Side-chain swaps in a minibinder against a DUF2750 domain-containing protein

The target was a DUF2750 domain-containing protein from Actinomycetes.

Target sequence: MSQSGSQAAAFFREVAEHRQVWWVGDDGGSPAPETGGGQRAFPYWSSEARARRAADTWGGGLRAVSMPLDVWRERALPDLAGDGYLVGINWTGDRLVGWEFTVAEVLNRLDHALGEGPYAEGSR

Starting binder sequence: EERYFERDDIDFSWLDDSFFDSEQRADIRRNIEELEALRVKAHRDESDGTWLFFVRFPDGIRHFRLVPRQ

No binding measurements entered this work; every structure and outcome was a computed prediction.

Design 1. Three swaps were made in the starting binder: glutamate 2 to alanine, phenylalanine 54 to tyrosine and proline 58 to isoleucine. Glu2, on strand 1, had formed a salt bridge with target Arg75; Phe54, on strand 3, had rested against target Met67, Arg75 and Ala76; loop residue Pro58 had no steady partner. The predicted binding outcome, relative to the start, was a loss. No reliable bound arrangement emerged, and no single swap could be blamed. The start remained the working design.

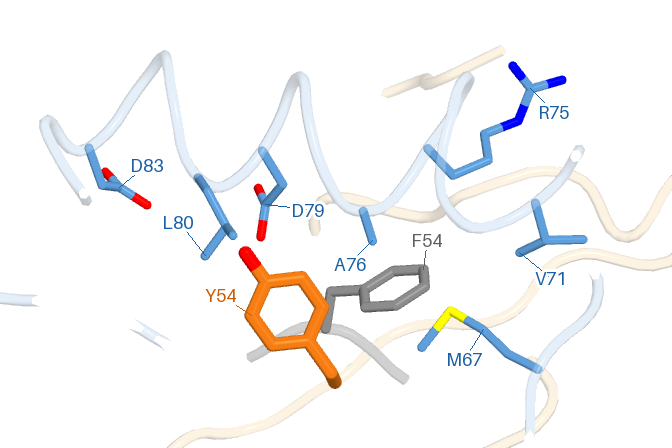
Phenylalanine 54 to tyrosine, overlaid on the earlier pose near target Met67, Arg75 and Ala76, with the old side chain gray, the new one orange and target residues blue. Dashes in these pictures mark polar contacts in a single prediction; some don't hold up in repeat predictions, and the text doesn't count them.

Design 2. Strand 4 received isoleucine 61 to arginine, histidine 63 to threonine and phenylalanine 64 to leucine. Ile61 had contacted target Asp79, Leu80, Asp83 and Tyr85; His63 had met target Trp23, Phe42, Tyr44 and Ser30; Phe64 had covered target Gly28 and Gly29. The swaps seemed to diminish predicted affinity and were dropped. The binder's placement became uncertain, perhaps because three packing surfaces changed at once.

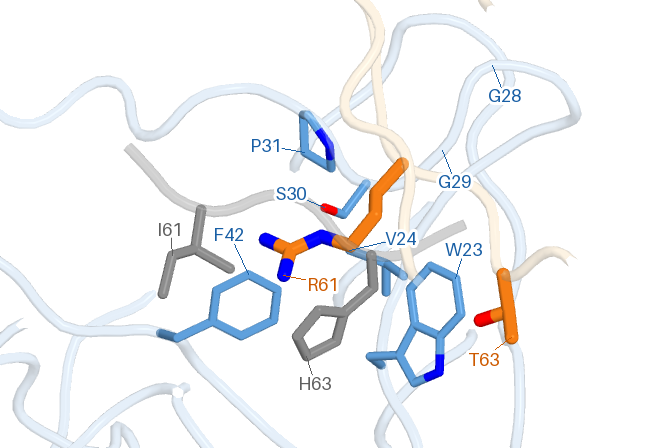
Isoleucine 61 to arginine and histidine 63 to threonine, overlaid on the earlier pose near target Trp23, Ser30 and Phe42.

Design 3. The only swap was phenylalanine 64 to histidine, replacing the ring that lay on target Gly28 and Gly29. Compared with the working design, it produced looser modelled binding and was set aside. Its contacts could not be assigned reliably. Glycines leave their backbone exposed, and a smaller, more polar ring may have covered that flat surface less well.

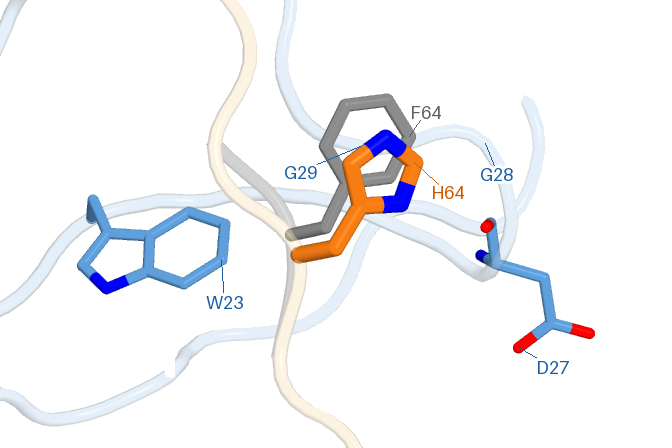
Phenylalanine 64 to histidine beside target Gly28 and Gly29.

Design 4. Arginine 56 to tyrosine changed a strand 3 residue that had leaned on target Asp83 and formed a salt bridge with it. Against the working design, the computed result was a loss in binding, and Arg56 stayed. No dependable complex was obtained, plausibly because a neutral ring could not replace the charge pairing.

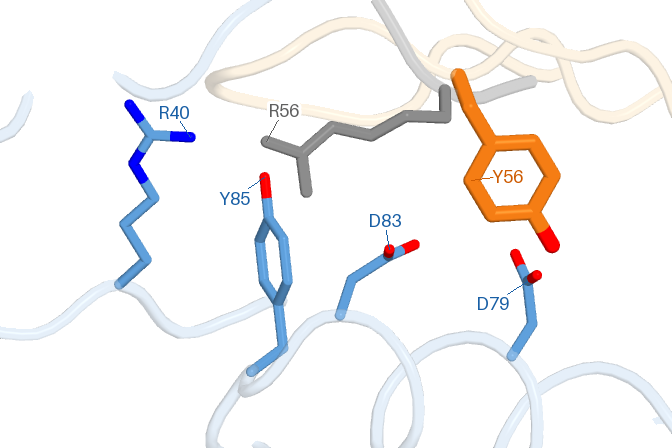
Arginine 56 to tyrosine, overlaid on the earlier pose near target Arg40 and Asp83.

Design 5. Leucine 52 to tyrosine altered a strand 3 side chain that had touched target Met67 and Val71. The swap seemed to enhance predicted affinity greatly, and this became the working design. Tyr52 kept both contacts and also reached target Pro68, suggesting that the larger ring covered this nonpolar patch more fully. Elsewhere, binder His43 and Phe54 gained packing against target Arg75 and Asp79, respectively, and binder Arg65 hydrogen-bonded to target Ser66. Binder Lys41 lost its packing against target Asp79.

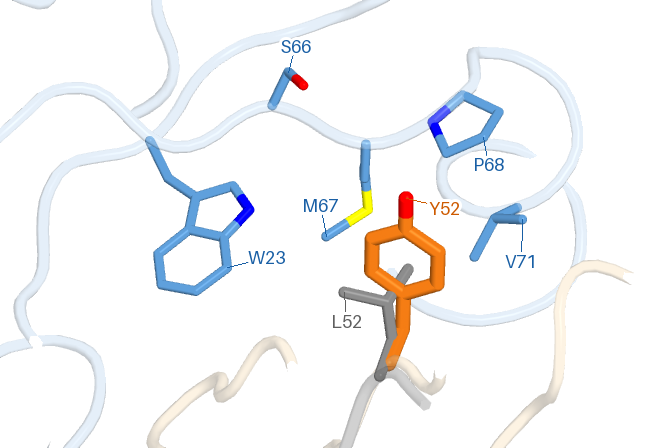
Leucine 52 to tyrosine beside target Met67, Pro68 and Val71.

Design 6. Glutamate 2 to aspartate shortened the acid that had lain against target Arg75 and paired with its charge. It produced tighter modelled binding than the working design and was carried forward with Tyr52. Asp2 kept the salt bridge without the packing. The contacts alone did not explain the gain, although a shorter side chain may have given up less freedom on pairing.

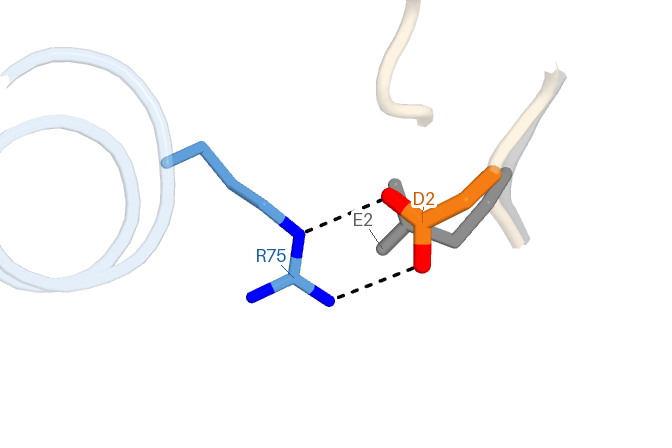
Glutamate 2 to aspartate beside target Arg75.

Design 7. Arginine 62 to proline replaced a strand 4 residue that had hydrogen-bonded to the backbone of target Gly28 and Ser30. The predicted outcome was a large loss of binding relative to the working design, and the swap was discarded. The binder could not be placed with confidence. Proline lacks an amide hydrogen and restricts the backbone, so it may have distorted the strand running alongside the target loop.

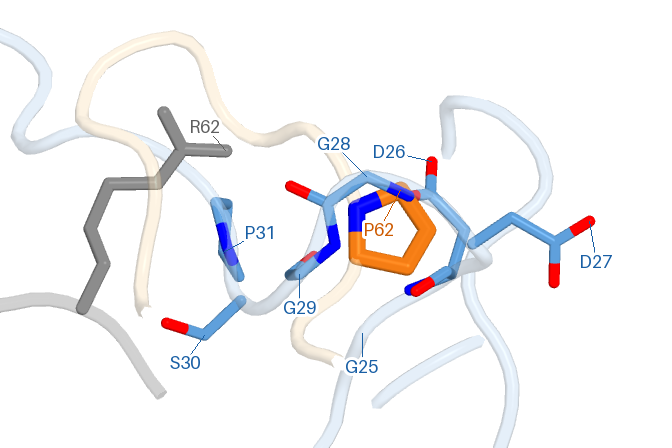
Arginine 62 to proline, overlaid on the earlier pose near target Gly28, Gly29 and Ser30.

Design 8. Phenylalanine 64 to tyrosine added a hydroxyl to the ring over target Gly28 and Gly29. This seemed to leave predicted affinity about intact, and the working design was unchanged. Tyr64 covered the same glycines, presumably because the six-membered ring was preserved. Binder Arg62 lost its hydrogen bonds to target Gly28 and Ser30, which suggested that they were dispensable.

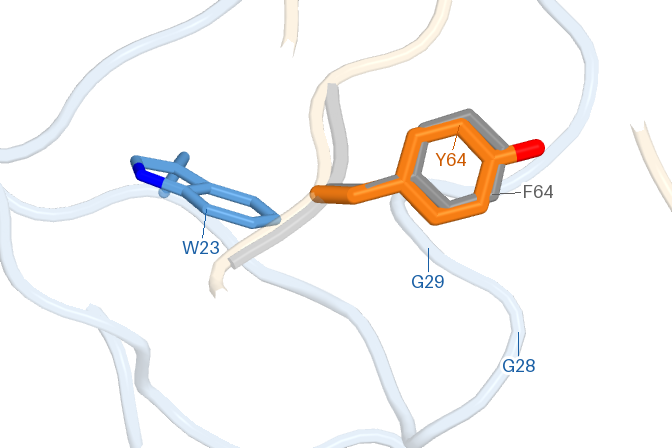
Phenylalanine 64 to tyrosine beside target Trp23, Gly28 and Gly29.

Design 9. Phenylalanine 54 to serine removed a ring that had contacted target Met67, Arg75, Ala76 and Asp79. Compared with the working design, it produced far looser computed binding and was rejected. The bound geometry was unresolved. A small polar side chain probably left a gap where the ring had met the target helix.

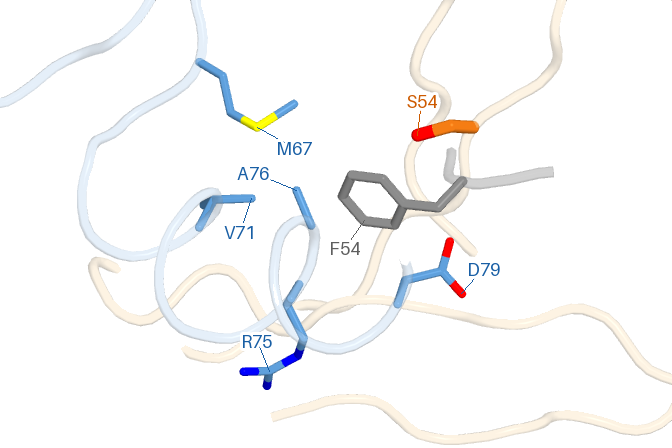
Phenylalanine 54 to serine, overlaid on the earlier pose near target Met67, Arg75 and Ala76.

Design 10. Aspartate 2 to tyrosine replaced the salt-bridge partner of target Arg75. With the working design as the reference, the expected effect on binding was a loss, so Asp2 was retained. Tyr2 rested against the arginine, and binder Lys41 regained packing with target Asp79. Neither contact appeared to make up for the missing negative charge.

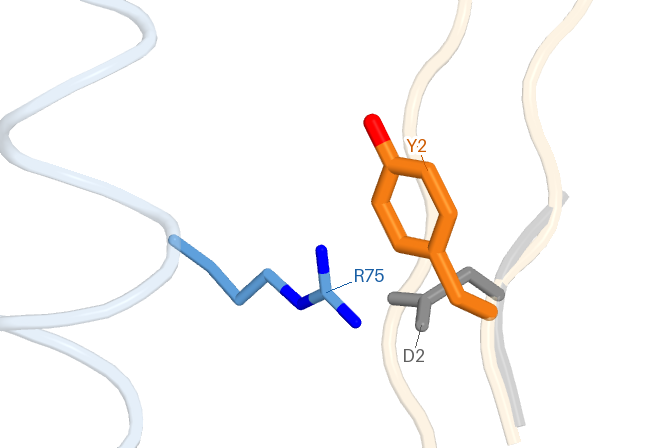
Aspartate 2 to tyrosine beside target Arg75.

Design 11. Tyrosine 52 to glutamine exchanged the ring spanning target Met67, Pro68 and Val71 for a flexible amide. The swap seemed to diminish predicted affinity sharply, and the working design kept Tyr52. No trustworthy arrangement was found. Taken with the earlier leucine, this suggested that the patch favored a broad, largely nonpolar surface.

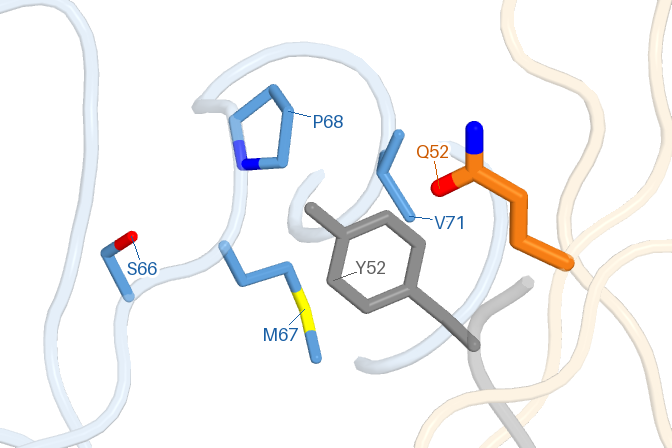
Tyrosine 52 to glutamine, overlaid on the earlier pose near target Met67, Pro68 and Val71.

Design 12. Lysine 41 to leucine, phenylalanine 54 to alanine and isoleucine 61 to leucine were combined. Lys41, on strand 2, had paired with target Asp79; Phe54 had touched target Met67, Arg75, Ala76 and Asp79; Ile61 had sat against target Leu80, Asp83 and Tyr85. The set produced much looser modelled binding than the working design and was dropped. New contacts were uncertain. Losing the ring could have sufficed, as in design 9, but the swaps were not tested separately.

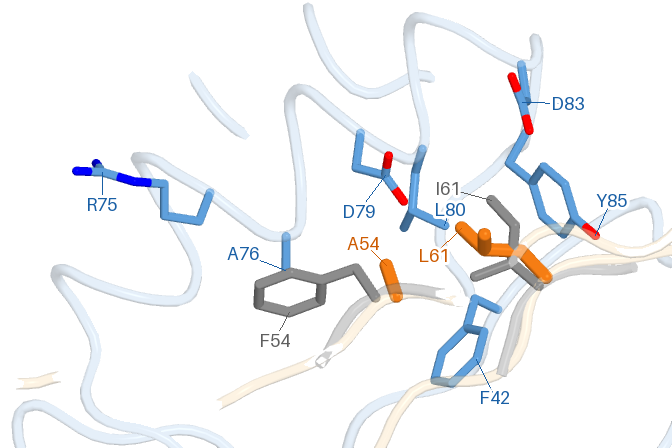
Isoleucine 61 to leucine and phenylalanine 54 to alanine, overlaid on the earlier pose near target Ala76, Leu80 and Tyr85.

Design 13. Phenylalanine 64 to methionine put a flexible chain in place of the ring on target Gly28 and Gly29. The predicted binding outcome was a large loss against the working design, which kept Phe64. The complex was poorly defined. Hydrophobicity alone appeared insufficient; the glycines seemed to favor the flat, six-membered ring shared by phenylalanine and tyrosine.

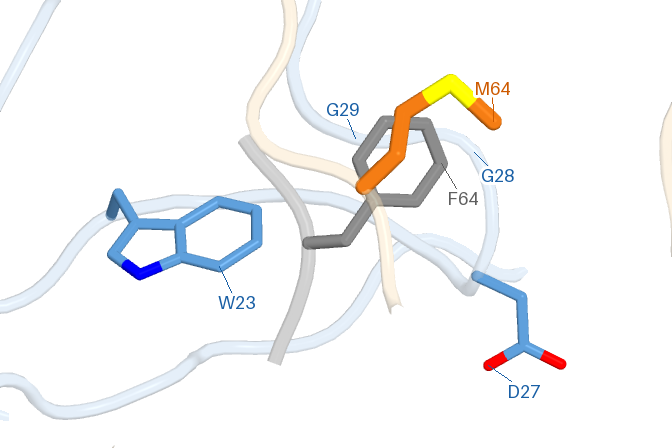
Phenylalanine 64 to methionine beside target Gly28 and Gly29.

Design 14. Histidine 63 to tyrosine enlarged a residue that had nestled among target Trp23, Phe42 and Tyr44, hydrogen-bonding to Tyr44 and, through its backbone, to target Ser30. The swap seemed to diminish computed affinity relative to the working design and was not kept. Tyr63 preserved those interactions and added target Met67 and Ala76, while binder Phe54 lost contact with target Asp79. The larger ring may have crowded the site despite touching more of it.

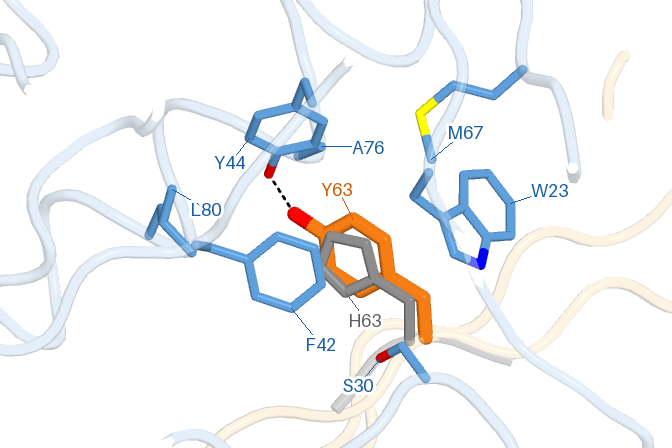
Histidine 63 to tyrosine among target Trp23, Phe42, Tyr44, Met67 and Ala76.

Design 15. Phenylalanine 54 to arginine introduced a charge where the ring had met target Met67, Arg75, Ala76 and Asp79. It produced far looser predicted binding than the working design and was discarded. No convincing placement resulted. Arginine probably suited the nonpolar surface poorly and may have been repelled by target Arg75.

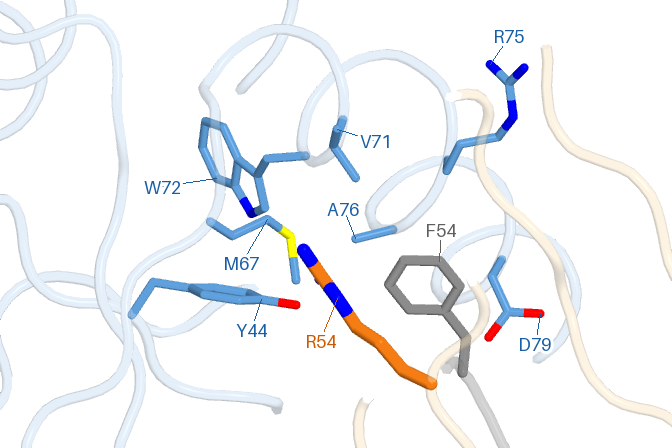
Phenylalanine 54 to arginine, overlaid on the earlier pose near target Met67, Arg75 and Asp79.

Design 16. The swaps were phenylalanine 19 to glycine in a binder loop, aspartate 27 to threonine in binder helix 2, and phenylalanine 64 to tyrosine. Only Phe64 had steady target contacts, with Gly28 and Gly29. The predicted binding outcome was a gain over the working design, and all three were carried forward. Tyr64 still covered the glycines and now hydrogen-bonded to the Gly28 backbone, while binder Asn31 bonded to the backbone of target Asp27. Packing against target Asp79 passed from binder Phe54 to Lys41, and binder Arg62 lost its bonds to the target loop. Gly19 and Thr27 made no steady target contact, but since Tyr64 alone had been neutral, one or both may have helped indirectly.

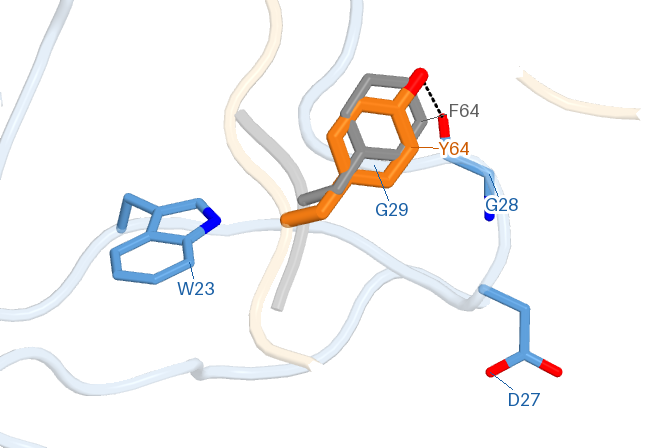
Phenylalanine 64 to tyrosine beside target Asp27, Gly28 and Gly29.

Design 17. Lysine 41 to isoleucine, histidine 43 to methionine and arginine 62 to threonine were made together. Lys41 had formed a salt bridge with target Asp79; His43, also on strand 2, had touched target Val71 and hydrogen-bonded to target Arg75; Arg62 had only grazed the target loop. The swaps seemed to diminish modelled affinity greatly, and the working design stood. The binding mode was unclear. Removing polar partners of the target helix was a plausible cause, though no swap was isolated.

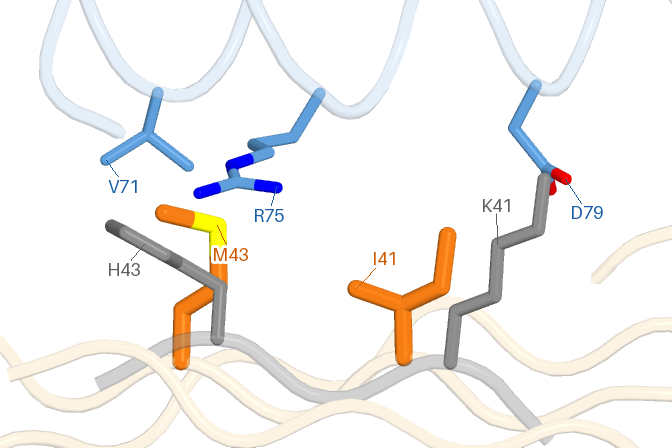
Histidine 43 to methionine and lysine 41 to isoleucine beside target Val71, Arg75 and Asp79.

Design 18. Asparagine 31 to aspartate changed the helix 2 residue that had hydrogen-bonded to the backbone of target Asp27. It produced looser computed binding than the working design and was dropped. Asp31 merely brushed target Gly28, and binder Tyr64 lost its hydrogen bond there, although binder Arg65 gained bonds to target Ser66. The site probably needed a hydrogen-bond donor, which a carboxylate could not supply.

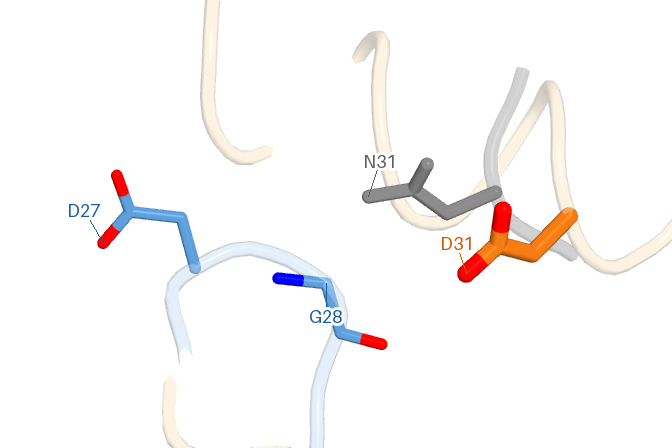
Asparagine 31 to aspartate beside target Asp27 and Gly28.

Design 19. Phenylalanine 54 to arginine was applied to the current working design, in which the ring lay against target Met67, Arg75 and Ala76. The predicted result was a large loss of binding, and Phe54 was retained. As in design 15, no reliable complex emerged, consistent with a poor fit between a charged side chain and this surface.

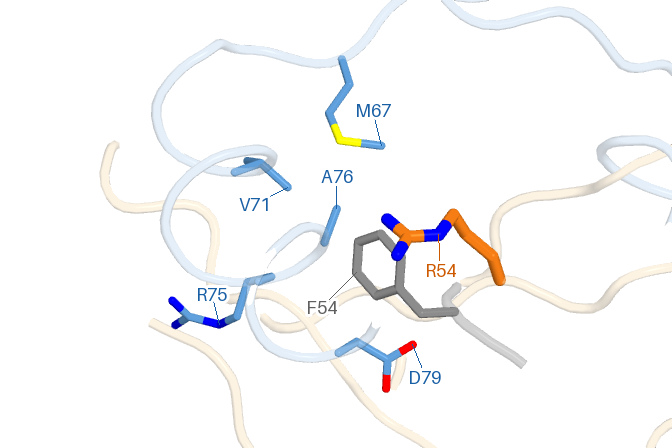
Phenylalanine 54 to arginine, overlaid on the earlier pose near target Met67, Arg75 and Ala76.

Design 16 was the best overall, ranking far above the start with a confidently predicted interface. It differed from the start by Asp2, Gly19, Thr27, Tyr52 and Tyr64.

Final binder sequence: EDRYFERDDIDFSWLDDSGFDSEQRATIRRNIEELEALRVKAHRDESDGTWYFFVRFPDGIRHYRLVPRQ

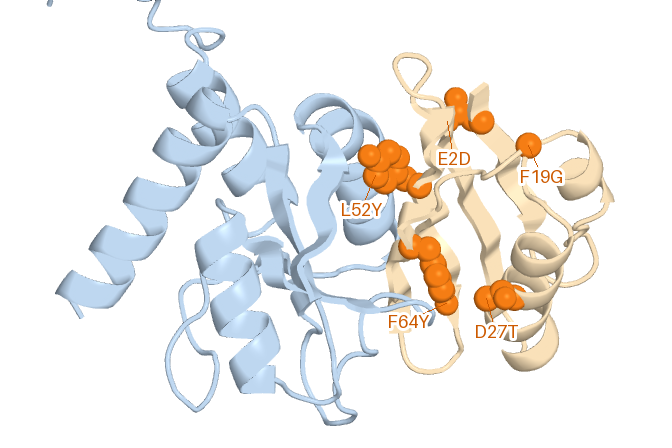
The final complex, with the target pale blue, the binder pale orange and side chains differing from the start as orange spheres.

The predictions favored an interface carried by binder strands 3 and 4. On strand 3, Tyr52 covered target Met67, Pro68 and Val71, and Phe54 met target Met67, Arg75 and Ala76. On strand 4, nonpolar Ile61 lay against target Leu80 and Tyr85, histidine was preferred to tyrosine at position 63 in the target's aromatic cluster, and phenylalanine or tyrosine at position 64 suited the target glycines. Around this core, the favored design offered a short acid at position 2 and His43 to target Arg75, positive side chains at positions 39, 41 and 56 to target Asp79 and Asp83, and an amide at position 31 to the backbone of target Asp27. Of these, positions 39, 41, 43 and 61 were never varied alone. The predictions disfavored serine or arginine at position 54, glutamine at 52, histidine or methionine at 64, proline at 62, an acid at 31, and trading the charge at position 2 or 56 for a neutral ring.